Side-chain substitutions in a minibinder against a NifU N-terminal domain protein

The site considered here asks a binder to cover nonpolar side chains on a helix while also accommodating the charged groups and exposed backbone of the loops and strand nearby. It belongs to the NIF system FeS cluster assembly NifU N-terminal domain-containing protein from Alphaproteobacteria, and a 66-residue minibinder meets it with its second and third helices. All structures, and every gain, loss or neutral effect described, are computed rather than measured.

Target sequence: MSGDSAARLYSTEILALAVSLAGHPYREDAALHGKARSRTCGGTLDLSFDLEDGRIAKPGLRMSACAIGQASAAIFLNAAIGLDTAGLEAGRRAMTDWLAGEGVRPDWPGMAALEPARDYPSRHGAILLPWNAAHDALPSPAPAR

Starting binder sequence: SLSELEKFYDLKGMNFDEIKERGKEFAELVEKELDEGGADDPEKLAELEEHFDEYVQRVMDYVNNN

Folding the sequences together gives this model.
Amino acid sequence: MSGDSAARLYSTEILALAVSLAGHPYREDAALHGKARSRTCGGTLDLSFDLEDGRIAKPGLRMSACAIGQASAAIFLNAAIGLDTAGLEAGRRAMTDWLAGEGVRPDWPGMAALEPARDYPSRHGAILLPWNAAHDALPSPAPAR
Amino acid sequence: SLSELEKFYDLKGMNFDEIKERGKEFAELVEKELDEGGADDPEKLAELEEHFDEYVQRVMDYVNNN
């Protein structure tokens, strides 16, 4: 029987990450917009951002999700600034693989606080919200050669 | 009556730096409650989780609307 309790998920570090989202409000006038929903926890996220020289700038969001999802969004915002679109997709794959047990944990600030949530599959959808919203915002890639 | 955690919900008049400091105090109180047996009591754990999630959502709504 698993002895792990959801209490391991709630820490001052998780709250600090979630509260930091307040500095990144959603912008209706941004160049790009994306949306995601988590079916397992009912969470939603709307993401806005610009591209400056092909790189993510001024990301903002609004969301309704558990604190774990909000902390993941904060990690995303810090990781995404300055990435090009290929970097966004690589980050989404890395997070998806890690949650599935098929890759190393991404080395972004805040991931240590998020790590216990990997053991709670019901929270994985919330964790992926920012990455899935970014994926939704991007045009389909050109056909690979 | 209101729980001690609900005292943190009123964000009126606060700037972002004050909200961050208030959030640290809130999280420390939540951790204290978990350490004092809340983690072993499913009903108290669920209540603490609801307060944690509610506080975070209120911060986001407040900043996005002000």
């Amino acid at each position: 029987m698993s002895g792990d309790s959801a209490a391991r998920l709630y820490s001052t570090e998780i709250l600090a990450l979630a509260v930091s989202l307040a500095g990144h409000p959603y912008r209706e006038d941004a160049a790009l917009h994306g949306k995601a929903r988590s079916r397992t926890c009912g969470g939603t996220l709307d993401l806005s951002f610009d591209l400056e020289d092909g790189r993510i700038a001024k990301p903002g969001l609004r969301m309704s999700a558990c604190a774990i999802g909000q902390a993941s969004a904060a990690i995303f915002l810090n990781a995404a600034i300055g990435l090009d679109t290929a970097g966004l997709e690589a980050g989404r794959r890395a997070m998806t693989d890690w949650l599935a047990g098929e890759g190393v944990r991404p080395d972004w600030p805040g991931m240590a606080a998020l790590e216990p949530a990997r053991d709670y599959p019901s929270r994985h959808g919330a964790i992926l919200l920012p990455w899935n919203a970014a994926h939704d915002a991007l045009p389909s890639p050109a056909p690979a050669r | 009556s209101l729980s001690e955690l609900e005292k943190f919900y009123d964000l009126k008049g606060m700037n972002f730096d004050e909200i961050k400091e208030r959030g640290k105090e809130f999280a420390e109180l939540v951790e204290k409650e978990l350490d004092e047996g809340g983690a072993d009591d499913p009903e108290k754990l669920a209540e603490l989780e609801e307060h944690f999630d509610e506080y975070v959502q209120r911060v986001m709504d407040y900043v996005n609307n002000n």

All substitutions are in the binder. Each variant is made from, and compared with, the baseline, meaning the best design up to that point.

E49W, in helix 3, is predicted to be harmless but brings no gain. The glutamate lies against target Y10, and tryptophan extends this contact to target A6 and L9. Covering more of this stretch apparently adds little, and the baseline is unchanged.

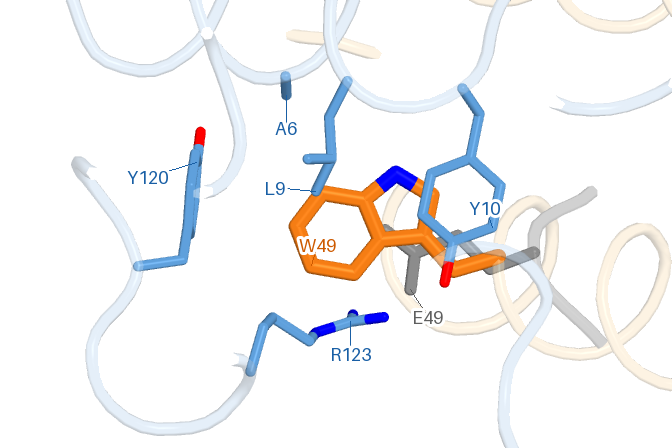
E49W near target A6, L9, Y10 and R123, with the old side chain in gray, the new one in orange and target residues in blue. Throughout, dashed lines are the polar contacts of just the one model drawn; the description keeps to bonds found in a majority of the models.

With E28D, in helix 2, computed binding stays about level. Either acid only grazes target T12, so shortening the side chain while keeping its charge probably disturbs little. E28 is retained.

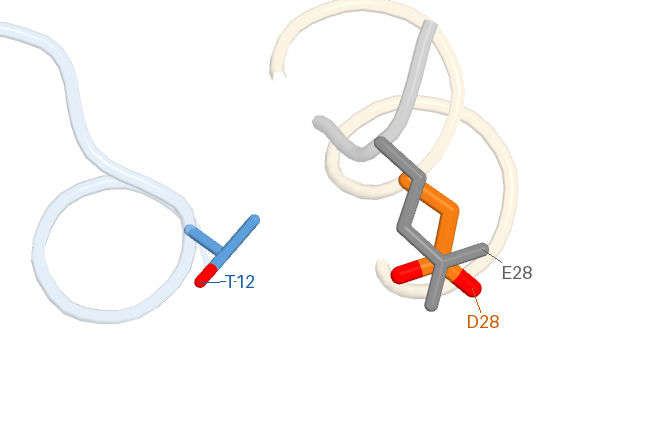
E28D beside target T12.

N64Q, near the end of helix 3, improves the modelled interface. Asparagine hardly reaches target R62, whereas glutamine rests on target P25 and hydrogen bonds to the backbone of target L61. The extra methylene plausibly brings the amide within range of the strand, although that bond need not be the source of the gain. Q64 enters the baseline.

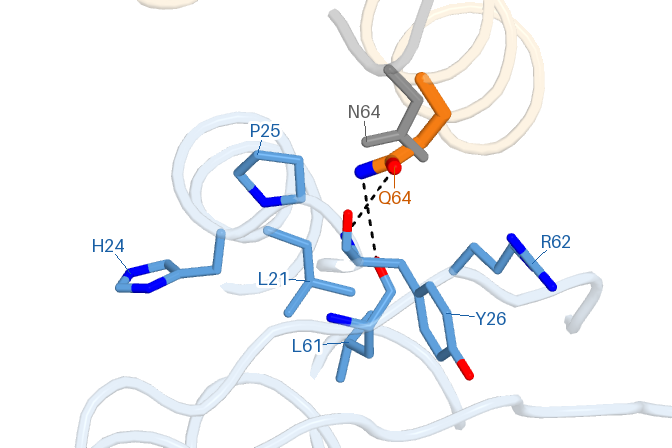
N64Q with target P25, Y26, L61 and R62.

K20L, in helix 2, is disfavored by the calculation. Lysine only brushes target V19, and leucine settles against it. Such a nonpolar pairing would ordinarily seem suitable, so the contacts do not explain the loss. The variant is set aside.

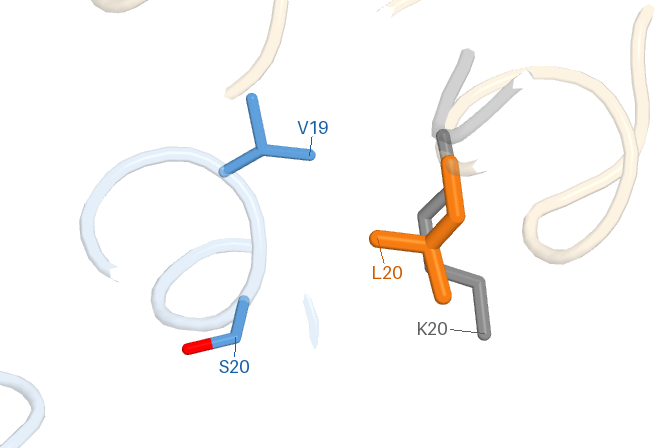
K20L next to target V19 and S20.

When E49Y and V63A are combined in helix 3, computed binding goes up. Tyrosine keeps the contact with target Y10 and adds target L9, while alanine sits against target A22 as valine does. Binder L34 and D35 also engage target R8, the first through side-chain contact and the second through a salt bridge. A smaller residue at 63 may let the binder seat differently, but neither substitution is tested alone. Both are carried forward.

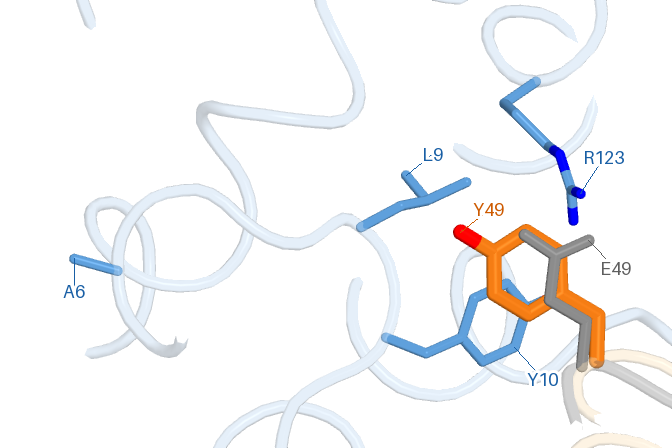
E49Y with target A6, L9, Y10 and R123.

Y49F, F52L and V56H, all in helix 3, together make the modelled interface deteriorate sharply. In the baseline, Y49 touches target L9 and Y10, F52 lies among target Y10, I14, L15 and A67, and V56 meets target A18, A67 and Q70. The variant cannot be placed reliably on the target, so its contacts are unknown. A larger, polar histidine may fit poorly in the space valine occupies, but the three effects cannot be separated. None is kept.

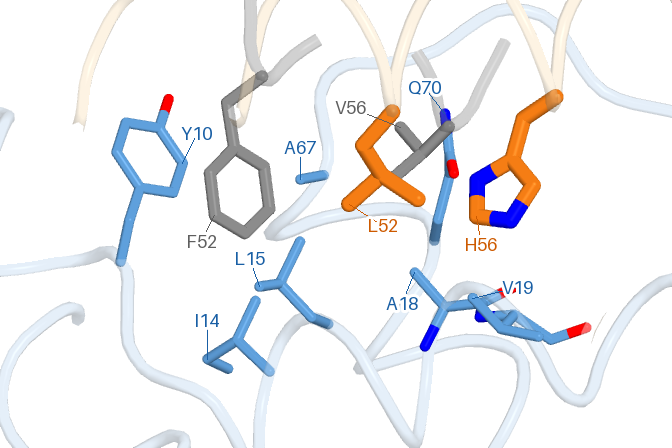
V56H and F52L among target Y10, I14, L15, A18, A67 and Q70.

F52A is predicted to be helpful. Alanine stays in touch with target Y10 but gives up the ring's contacts with target I14, L15 and A67. Target L15 changes partners, gaining binder F26 and V30 and losing binder Y55. Removing the ring may therefore let helix 2 close over this leucine, outweighing the nonpolar surface lost at 52. A52 joins the baseline.

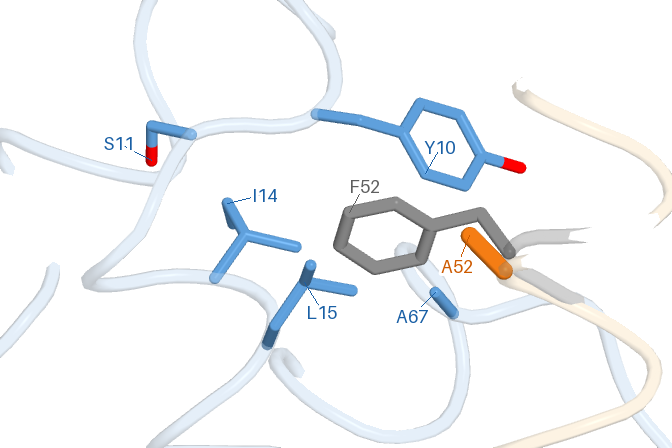
F52A with target Y10, I14, L15 and A67.

With K20L in helix 2 and Y49E and Y55F in helix 3, the modelled interaction gets stronger. The restored glutamate loses target L9, keeps target Y10 and forms a salt bridge with target R123. Positions 20 and 55 remain at the fringe of target V19, with L20 also skimming target S20. The charge pair is an appealing explanation, particularly as K20L alone is disfavored in an earlier background. However, E49 lacks that bridge in the starting design, and its effect is not isolated here. All three substitutions pass into the baseline.

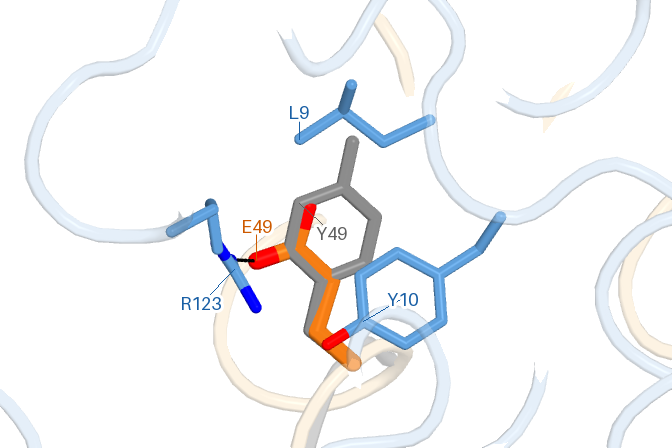
Y49E with target L9, Y10 and R123.

A27E in helix 2, A39G in the following loop and F55D in helix 3 are, as a set, strongly disfavored by the calculation. A27 lies against target T12 and L15, while A39 and F55 make only glancing contact with target R8 and V19, respectively. No dependable arrangement of the complex emerges for the variant. Burying a carboxylate at 27 could be costly, and glycine and aspartate could loosen the binder's own fold, but the cause is unresolved. The baseline stands.

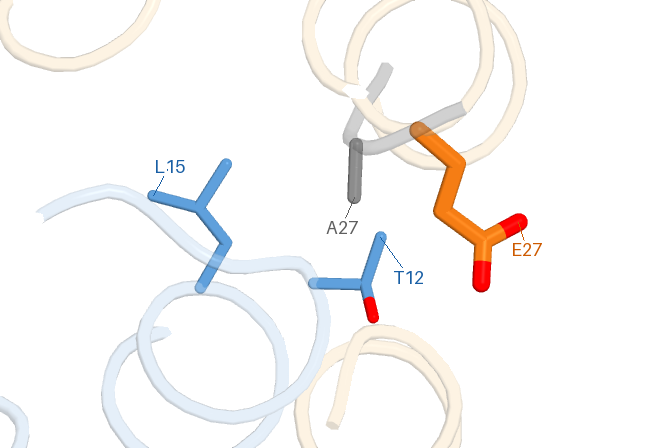
A27E near target T12 and L15, with the variant superimposed on the earlier design's pose.

A27V on its own sends computed binding steeply down. Valine touches target T12 and L15 just as alanine does, but binder L34 and D35 lose their hold on target R8. The likely reading is that helix 2 passes very close to the target here, so even a modest branched side chain displaces its later turns. A27 is retained.

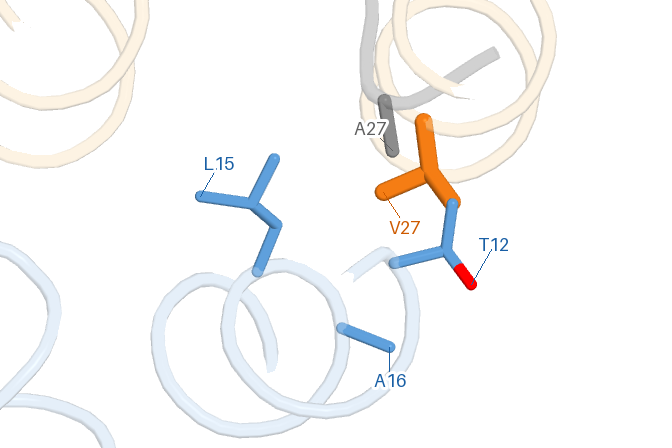
A27V with target T12, L15 and A16.

A63L, in helix 3, is predicted to be very harmful. Leucine still meets target A22, but the surrounding contacts shift. Binder F16 leaves target A22, binder V30 leaves target L15 and binder M60 leaves target L61. New contacts from binder L20, L34 and M60 to target V19, A7 and Q70, respectively, do not compensate. The larger side chain seems to act as a wedge, and alanine stays.

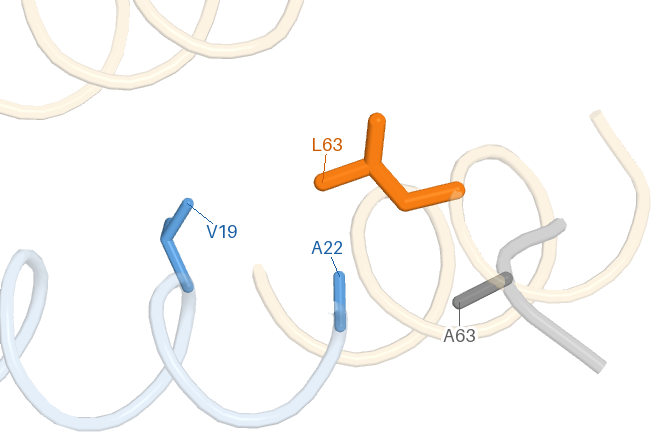
A63L beside target V19 and A22.

Q64D leaves the modelled interaction about as strong as before. In this baseline, glutamine contacts target P25 and R62 and hydrogen bonds to the backbone of target Y26 and L61. Aspartate keeps only the contact with target R62. The contacts do not explain why this costs so little, which cautions against treating those hydrogen bonds as essential. Q64 remains.

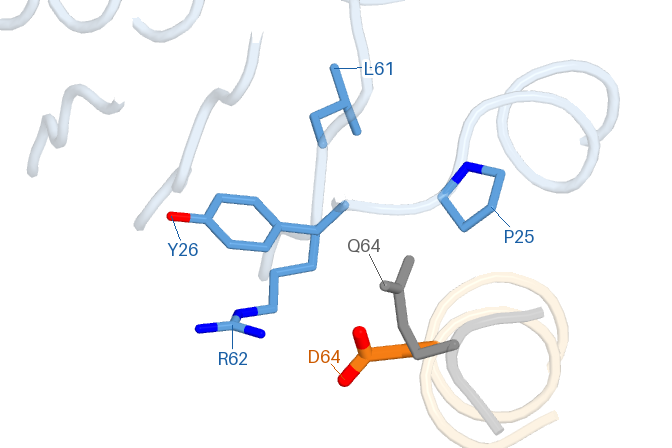
Q64D with target P25, Y26, L61 and R62.

For F16Y, in helix 2, the calculation shows no clear preference. Both rings lie over target A22 and G23. Tyrosine adds a hydrogen bond to the backbone of target S20, and binder L20 moves against target V19. The new bond may merely replace one with water, leaving the ring as the useful part. F16 is kept.

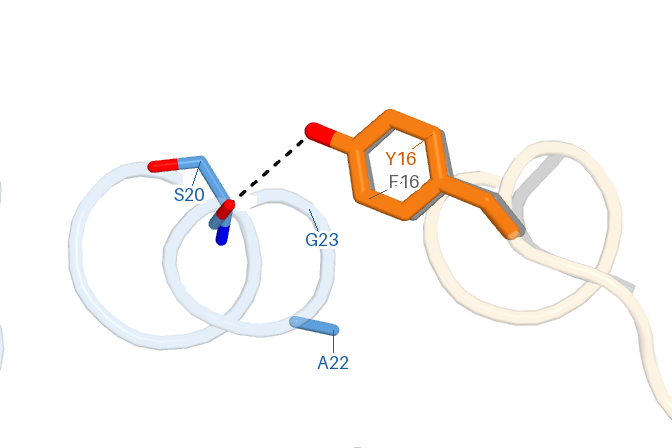
F16Y with target S20, A22 and G23.

With V56L, in helix 3, the modelled interaction gets weaker. Leucine retains target A18 and A67 but trades target Q70 for V19. Binder Q57 loses its hydrogen bond to the backbone of target A65, and binder L34 and D35 release target R8. That arginine instead meets binder L45 and the backbone of binder A39, with L45 also reaching target A7. The longer side chain probably shifts the binder on the site, and it is not adopted.

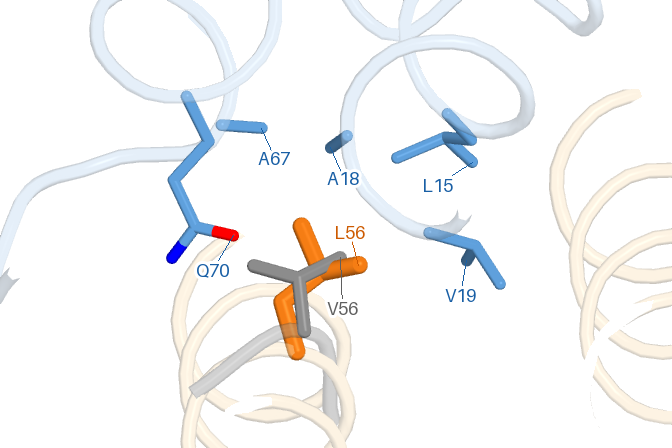
V56L among target A18, V19, A67 and Q70.

Pairing E49I with V56Q is predicted to be harmful. Isoleucine preserves the contact with target Y10 but cannot form the salt bridge to target R123. Glutamine keeps target A18 and hydrogen bonds to the backbone of target L15 and V19, while leaving target A67 and Q70. Binder F26 parts from target L15, and binder L34 and D35 from target R8, although binder L20, L45 and Q64 gain contact with target V19, A7 and Y26, respectively. Either the lost charge or the longer polar residue at 56 could be responsible. Neither is carried forward.

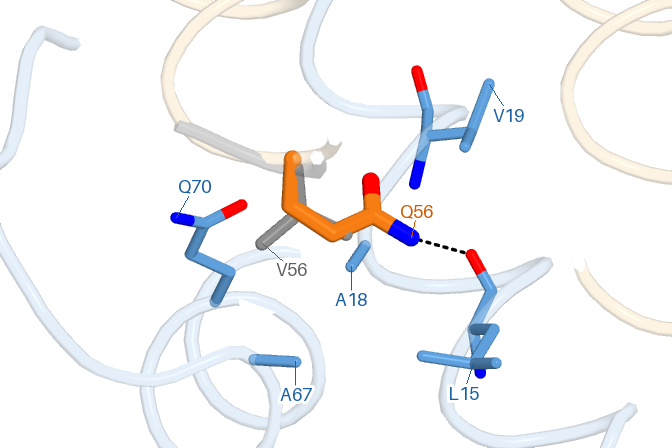
V56Q among target L15, A18, V19, A67 and Q70.

On introducing Q57L and M60Y in helix 3, the modelled interface deteriorates markedly. Q57 lies against target S64 and hydrogen bonds to target Q70 and the backbone of target M63 and A65. Leucine, lacking an amide, scarcely engages any of them. M60 spreads across target L21, L61, R62 and M63, whereas tyrosine leaves L21 and hydrogen bonds to the backbone of the others. Binder Q64 also loses its bond to target Y26, and binder L34 and D35 lose target R8, while binder L45 gains target A7. Loss of the amide network and of methionine's flexible fit are both plausible causes. The baseline is unchanged.

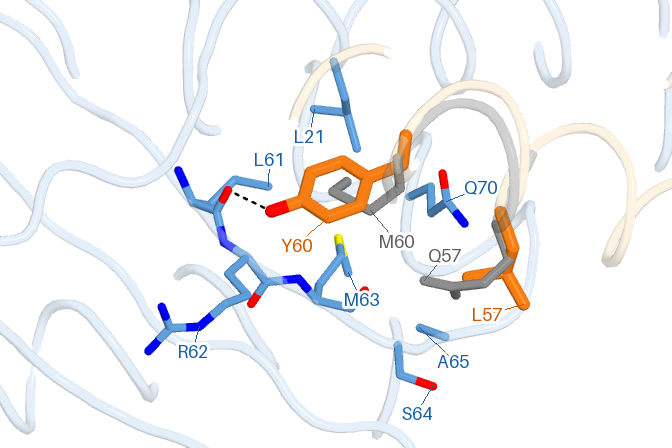
M60Y and Q57L with target L21, L61, R62, M63, S64, A65 and Q70.

With A52G, computed binding goes down. Alanine touches target Y10, but glycine has no persistent partner. Binder L34 and D35 again let go of target R8 as binder L45 meets target A7. Taken with F52A, this suggests that a methyl group supplies contact without crowding, and glycine may also destabilize helix 3. A52 stays.

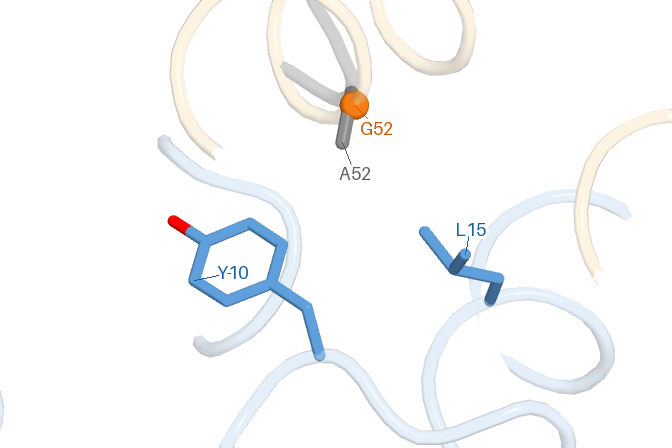
A52G beside target Y10 and L15.

V30I and D35Q in helix 2, combined with A63M in helix 3, are disfavored by the calculation. Position 30 still contacts target L15, and position 63 still contacts target A22. The neutral glutamine loses the salt bridge to target R8 and finds no lasting replacement, and binder L34 moves from target R8 to A7. Added bulk at 63 would agree with the A63L result, but the missing charge or the larger residue at 30 may also contribute. The variant is not kept.

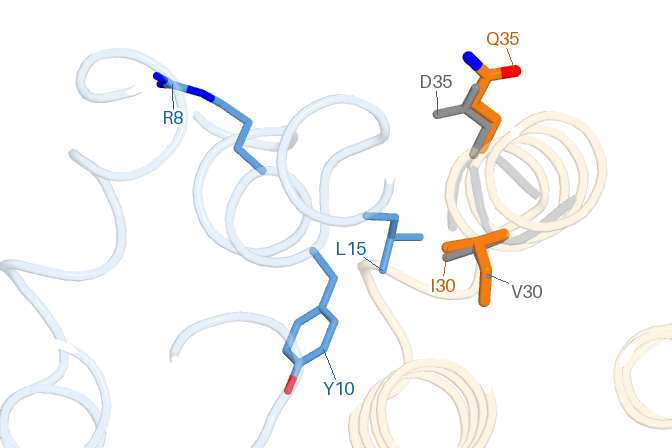
V30I and D35Q with target R8, Y10 and L15.

The best design overall carries K20L, F52A, Y55F, V63A and N64Q, with position 49 back at its original glutamate. Its computed binding is far better than that of the start, and its interface is predicted with confidence, although binder D40 sits near the like-charged target D4.

Final binder sequence: SLSELEKFYDLKGMNFDEILERGKEFAELVEKELDEGGADDPEKLAELEEHADEFVQRVMDYAQNN

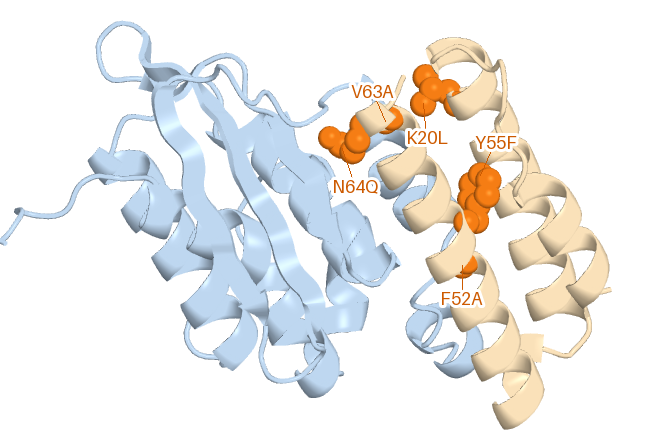
The final complex, with the target in pale blue, the binder in pale orange and side chains that differ from the start as orange spheres.

Against this target, the predictions favor small nonpolar side chains where the binder helices appear to approach most closely. These are alanine at 27 against target T12 and L15, alanine at 52 against target Y10, valine at 56 against target A18, A67 and Q70, and alanine at 63 against target A22. Larger nonpolar groups surround them. Binder F26 and V30 cover target L15, binder V59 meets target V19, binder M60 spans target L21 and the strand, and either phenylalanine or tyrosine at 16 covers target A22 and G23.

The favored polar contacts join binder Q57 to target Q70 and the backbone of target M63 and A65, and binder D53 to target Y10 and the backbone of target A67. Acids at binder 35 and 49 pair with target R8 and R123. None of these interactions is tested in isolation, though loss of the salt bridge to target R8 accompanies many disfavored variants. At binder 64, glutamine is preferred to asparagine, and aspartate does about as well as glutamine. The predictions argue against enlarging binder 27, 56 or 63, placing phenylalanine or glycine at 52, or exchanging Q57 and M60 together for leucine and tyrosine. Extra contacts from a single side chain are no assurance of better computed binding, especially when they displace contacts elsewhere.